# Side-chain changes in a minibinder for a HicB family antitoxin

A helical histidine, lying beside an exposed strand edge, marked the binding site on the target, a type II toxin-antitoxin system HicB family antitoxin from Bacillota. All structures and binding effects reported here came from prediction rather than measurement.

Target sequence: MVKERYIYPAIFDYADDGISVEFPDLPGCITCGDTEEEALHMAKEALALHLYGMEQEGMAIPEPSKISQIKAEPNQAIVLIEVWMPPFRDRMEEKAVKKTLTIPKWLNDMAEERKVNFSQVLQAALKEYLGLEGRHRQ

Starting minibinder sequence: MSFEEKVRLGNELLRASRKKGIRAPLSIRPERVIFLGRDENGETVAYIPYSEFAEFVRDVKEALQ

Predicted complex (target, then binder):
């Protein structure tokens, strides 16, 4: 079932150098901001990104905790964050994907010396493997 | 790397990036970090394996000194 709207509590942790944001129900969903407005915006972005990642992985998304069950320390605030997922999913599907690759050092050194464009070479090789190449040499 | 270490590295990255006025959400997933970044062509998504994450964080911190 594809859920369109999610609401999760976030913890805003106020420090001298800004506001840190985390989600008790979603370990690893983190961001920050310098002001409350920025932290709120970034919290929505982080929540949507994390949920999108879980959806792509096929993972069960935990139910949100109730605000009443979260204990805030003196320098913290509990903030409900709501996200509307469909526009975010559209954004992610349109983005260029950066892939981190591991190749033998000697191959990397040769490619860099000749100023090879790794992305273009990889794309061409993938298109050939998948049977998607045209007549282009690119 | 434990989950706590992954989160600590993530927060180090966020702190270092803030000094340059750079804000980006992080998602620390079981097998990799997802970073919603920006380049000259607009928003990009980067998938950073944990084998490279500590070095990535160090590189960002050094570039910001």

In the starting model, binder Ser27 hydrogen-bonded to that histidine, His50, while binder Leu26 and Ile28 paired with the backbone of target Ile30 and Gly28. Every mutation was made in the 65-residue binder and judged against the baseline, the best design up to that point.

## Design 1

Mutating phenylalanine 3 to tryptophan, arginine 15 to glutamine and glutamate 43 to isoleucine made a poorer predicted binder than the baseline. No reliable pose emerged. Phe3 had rested on target Pro27 and Gly28, while Arg15 had formed a salt bridge with target Asp17, and Glu43 with target Arg91 and Lys95. Neutral replacements could not supply those bridges, a plausible cost.

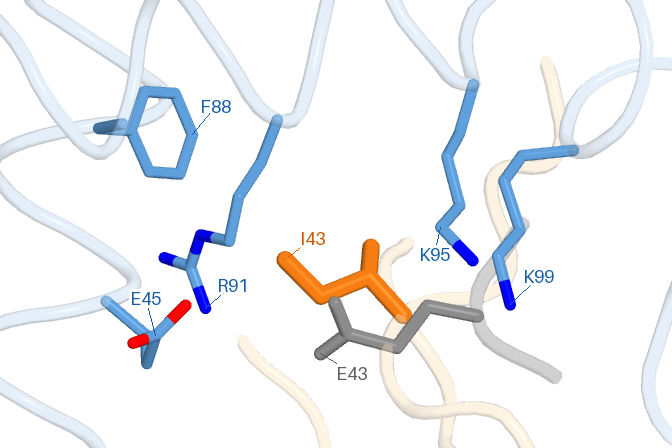
Glutamate 43 to isoleucine near target Glu45, Arg91 and Lys95, with the old side chain gray, the new one orange and target residues blue. These views use one predicted model apiece and draw its polar contacts as dashes; the text goes by what most predictions agree on, which may be fewer bonds.

## Design 2

Changing leucine 14 to tryptophan and arginine 18 to tyrosine was expected to weaken binding greatly, and left the pose uncertain. In the first helix, Leu14 had covered target Ile30, Thr31 and Cys32, and Arg18 had bridged target Asp17 and Asp34. Crowding of the strand or loss of charge could have been responsible.

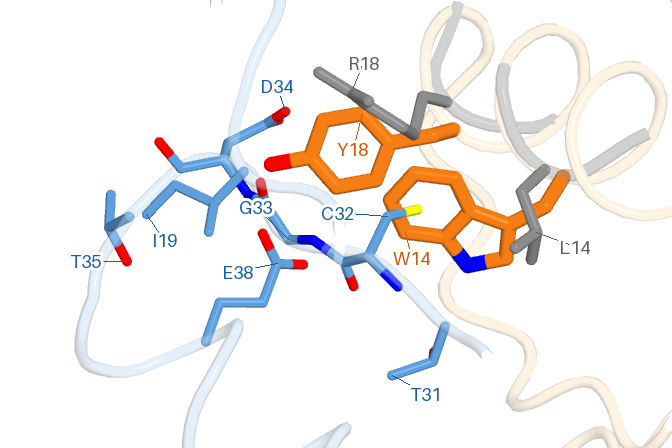
Leucine 14 to tryptophan and arginine 18 to tyrosine, laid onto the earlier pose beside target Thr31, Cys32 and Asp34.

## Design 3

Alanine 24 to arginine with serine 27 to valine lowered predicted affinity. The complex could not be modelled with confidence. Ala24 had only grazed target Thr31 and Met42, whereas Ser27 had lain against target Leu49 and His50. Valine lacked the hydroxyl that bonded to the histidine, and arginine may have been too large for its position.

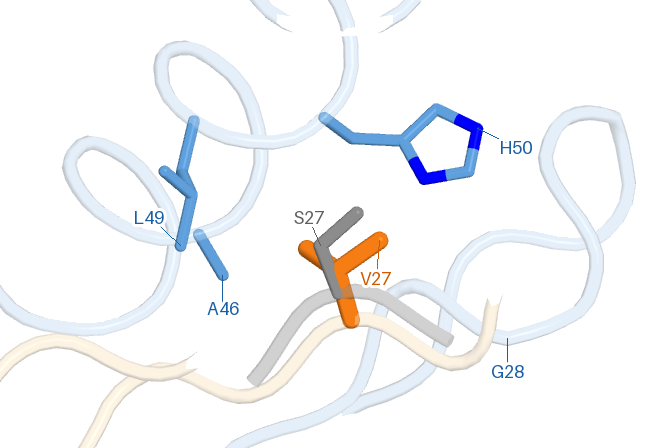
Serine 27 to valine, with target Ala46, Leu49 and His50.

## Design 4

Relative to the baseline, valine 7 to isoleucine and isoleucine 28 to tyrosine gave a weaker computed binder, with no dependable pose. Val7 had brushed target Ile30, and Ile28 had sat directly on target Gly28. An aromatic ring may have fitted poorly so close to the paired backbones.

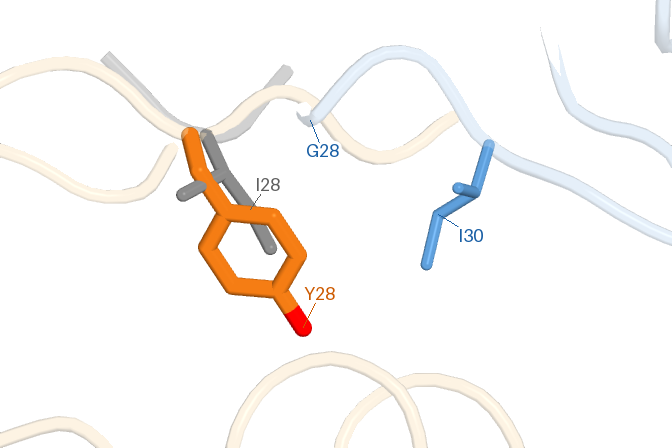
Isoleucine 28 to tyrosine, with target Gly28 and Ile30.

## Design 5

Arginine 23 to tyrosine, leucine 26 to serine and leucine 36 to arginine were together predicted to weaken binding severely. The binder could not be placed reliably. Arg23 had paired with target Asp34 and Glu38, Leu26 had covered target Ile30, and Leu36 had touched target Phe88 and Lys95. Giving up a positive charge beside acids and two hydrophobic side chains probably contributed.

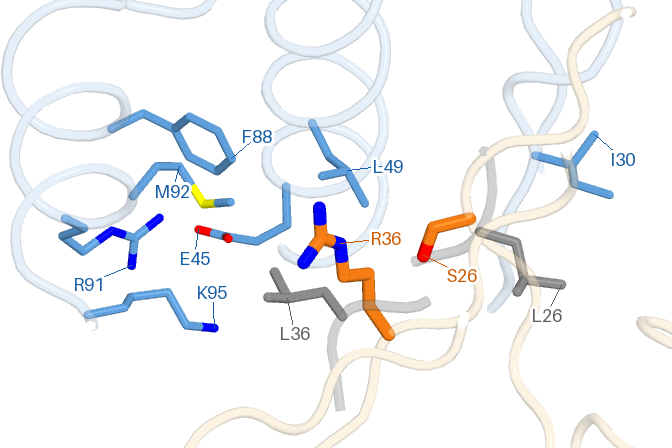
Leucine 26 to serine and leucine 36 to arginine, with target Ile30, Phe88 and Lys95.

## Design 6

Glycine 37 to alanine with asparagine 41 to arginine improved predicted affinity, and this design became the baseline. Neither position, in the second strand and the following loop, contacted the target consistently before or after. The pose shifted, but direct contacts did not explain the gain.

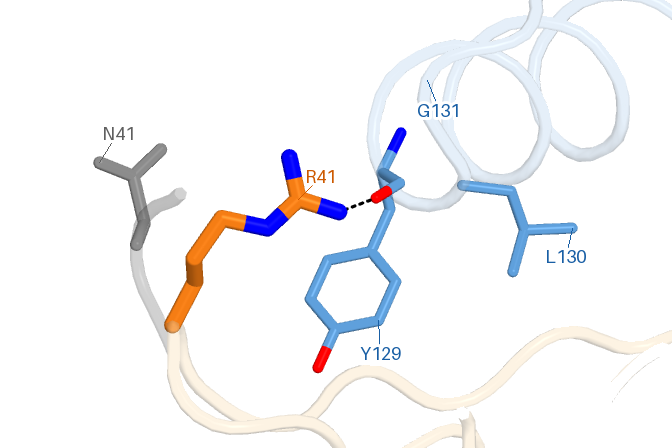
Asparagine 41 to arginine near target Tyr129, Leu130 and Gly131, with the old binder laid onto the new pose.

## Design 7

Lysine 19 to arginine, proline 25 to alanine and alanine 46 to leucine made a far better predicted binder, and all three were carried forward. Pro25 had touched target Met42, Glu45, Ala46 and Leu49; in the shifted pose, Ala25 touched only target Ala46. Binder Leu46 settled against target Leu122, where alanine had merely grazed target Leu126. Position 19 stayed clear of the target.

Removing proline may have relaxed the pairing strand, and leucine may have added hydrophobic burial, but their effects were not separated.

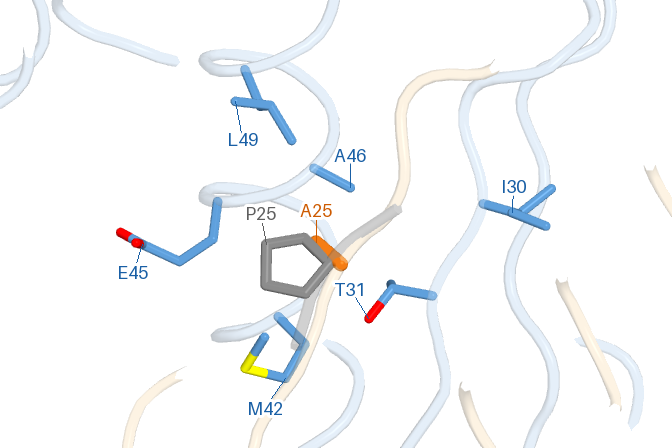
Proline 25 to alanine, with target Met42, Glu45, Ala46 and Leu49.

## Design 8

Arginine 23 to glutamate and isoleucine 34 to methionine were expected to leave binding about unchanged, and were not retained. In this baseline, Arg23 rested on target Met42 without salt bridges, and glutamate kept that contact, which may explain why the charge reversal was tolerated. Met34 preserved the contact with target Leu49 and also reached target Gly53.

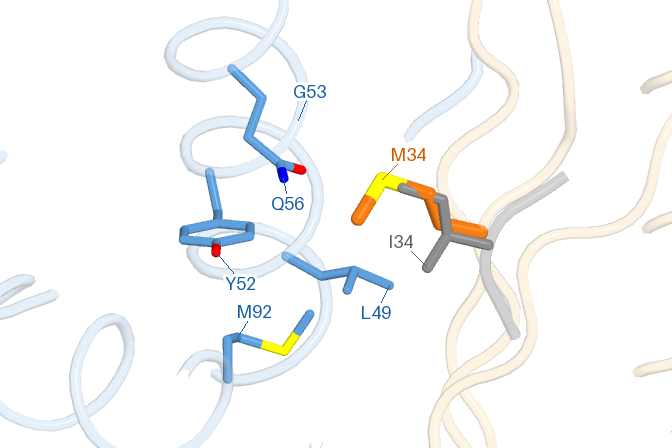
Isoleucine 34 to methionine, with target Leu49, Tyr52 and Gly53.

## Design 9

Phenylalanine 3 to tryptophan with leucine 14 to glutamine sharply reduced predicted affinity. Trp3 still lay on target Pro27 and Gly28. Gln14 touched target Thr31 and Cys32 and hydrogen-bonded to the Ile30 backbone, but no longer packed against Ile30. The polar bond was possibly a poor exchange for leucine's nonpolar cover, although tryptophan may have shared the blame.

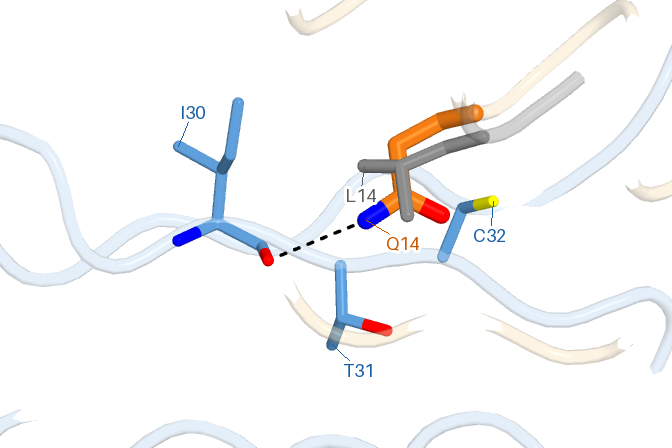
Leucine 14 to glutamine, with target Ile30, Thr31 and Cys32.

## Design 10

Compared with the baseline, arginine 18 to tyrosine, valine 45 to phenylalanine and glutamate 52 to serine made a poorer modelled binder. Tyr18 hydrogen-bonded to target Asp34, but arginine's salt bridge there and its bond to the target Asp17 backbone were gone. Phe45 met target Lys95, losing valine's contact with target Met92 and backbone bond to target Lys99. Ser52 lost glutamate's faint contacts, and the pose moved. As in design 2, the acidic patch may have preferred a cation.

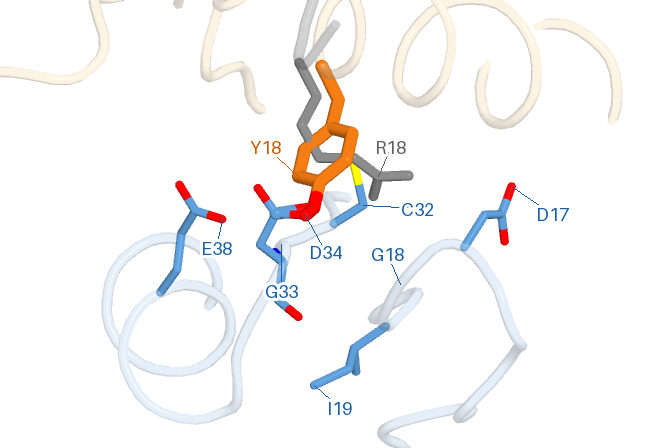
Arginine 18 to tyrosine, with target Asp17, Asp34 and Glu38.

## Design 11

Arginine 19 to tyrosine, proline 49 to asparagine and glutamate 52 to leucine were predicted to weaken binding greatly. Tyr19 gained a hydrogen bond to target Asp17, while Asn49 and Leu52 made no lasting target contact. The pose shifted and binder Glu43 lost its salt bridge to target Arg91. Replacing the loop proline may have disturbed the fold, but the cause remained unclear.

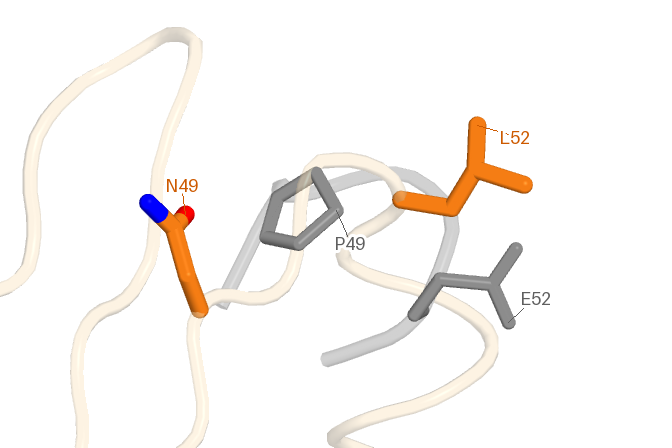
Proline 49 to asparagine and glutamate 52 to leucine, with the old binder laid onto the new pose and no target residue close enough to be drawn.

## Design 12

Alanine 24 to tyrosine with isoleucine 28 to tyrosine caused a large fall in computed affinity. Both positions kept their backbone bonds, to target Thr31 and Gly28 respectively, and Tyr28 also reached target Ile30. However, binder Arg29 lost its packing on target His50, and binder Leu36 came away from target Phe88. With designs 3 and 4, this suggested that bulk along the strand disturbed the wider fit.

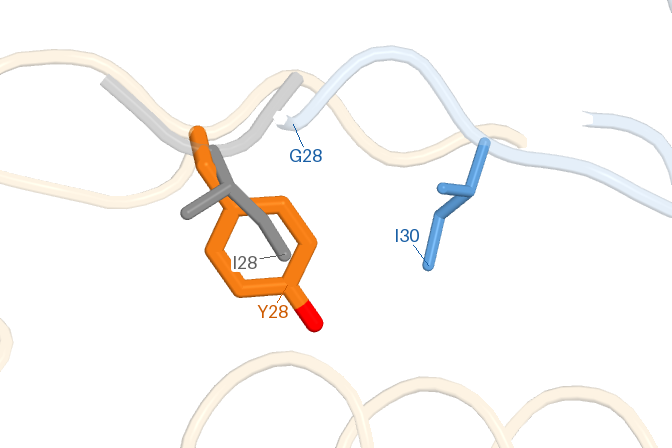
Isoleucine 28 to tyrosine beside target Gly28 and Ile30.

## Design 13

Leucine 26 to tyrosine, arginine 32 to lysine and proline 49 to valine yielded a weaker predicted binder than the baseline. Tyr26 preserved leucine's contacts with target Ile30, Lys32 formed a salt bridge with target Glu57, which arginine had only skimmed, and Val49 remained off the interface. These local contacts did not account for the decline. The pose shifted, as it had when Pro49 was replaced in design 11.

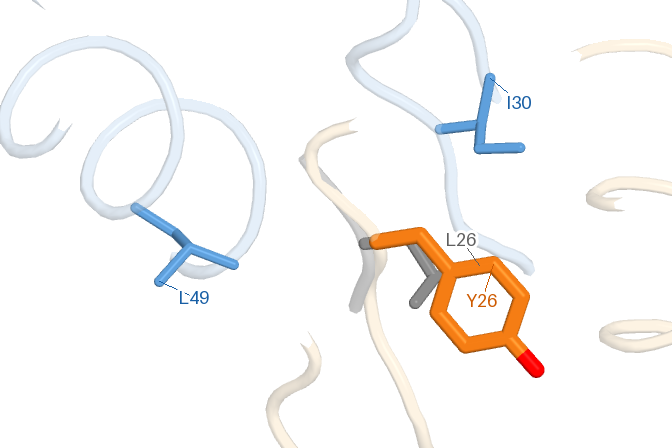
Leucine 26 to tyrosine, with target Ile30 and Leu49.

## Design 14

Leucine 14 to serine and glutamate 43 to aspartate were expected to weaken binding substantially. Ser14 scarcely reached the target strand that leucine had covered. Asp43 kept the salt bridge to target Arg91 and remained near the like-charged target Glu45, but lost glutamate's contacts with target Lys95. Both replacements were probably too short.

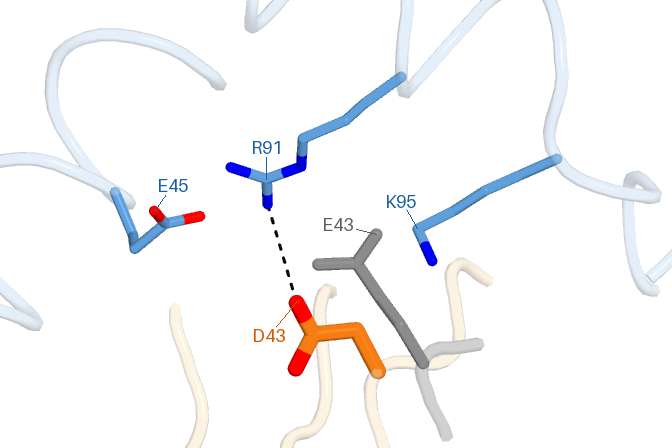
Glutamate 43 to aspartate, with target Glu45, Arg91 and Lys95.

## Design 15

Aspartate 59 to arginine with alanine 63 to methionine raised predicted affinity, and both entered the baseline. Asp59 had grazed target Gln123, but neither new residue in the second helix contacted the target steadily. Elsewhere, binder Arg23 gained packing on target Glu38 and binder Arg29 bonded to the target Gly53 backbone, while backbone bonds to target Lys95 and Lys99 disappeared. The benefit was presumably indirect.

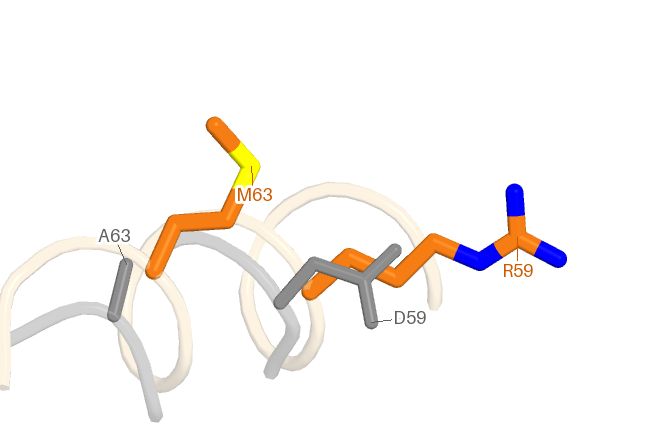
Aspartate 59 to arginine and alanine 63 to methionine, with the old binder laid onto the new pose and no target residue near enough to be drawn.

## Design 16

Arginine 41 to tyrosine and threonine 44 to glutamate made a binder computed to be about equivalent to the baseline, and were not kept. Arg41 had brushed target Glu133 and Gly134, and Thr44 had rested on target His136. Both replacements only skimmed target Arg135, suggesting that these side chains gained little from the target's tail.

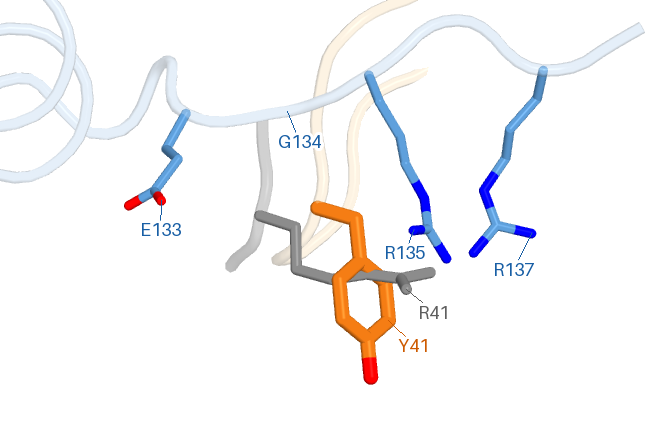
Arginine 41 to tyrosine, with target Glu133, Gly134 and Arg135.

## Preferences of the target

Design 15 was the best overall, with a confidently modelled interface and far better predicted binding than the start. It carried Arg19, Ala25, Ala37, Arg41, Leu46, Arg59 and Met63.

Final sequence: MSFEEKVRLGNELLRASRRKGIRAALSIRPERVIFLARDERGETVLYIPYSEFAEFVRRVKEMLQ

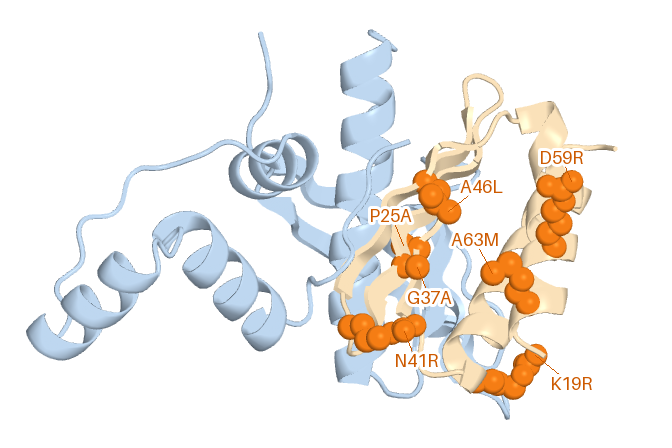
The whole final complex, with the target pale blue, the binder pale orange and side chains differing from the start shown as orange spheres.

Because mutations were always combined, preferences at individual positions remained inferences. The predictions favored a binder strand paired with target Gly28 to Thr31, carrying small residues at 24 and 25, aliphatic ones at 26 and 28, and serine at 27 for target His50. They also favored nonpolar cover: Leu14 on target Ile30 and Thr31, Leu36 on target Leu49 and Phe88, and Val45 on target Met92. Around this core, binder Arg15, Arg18 and Arg29 complemented target Asp17, Asp34 and Glu57, and binder Glu43 paired with target Arg91.

The predictions disfavored designs that replaced Leu14 with a polar or bulky residue, put tyrosine at 18, 24, 26 or 28 or tryptophan at 3, shortened or neutralized Glu43, or removed Pro49.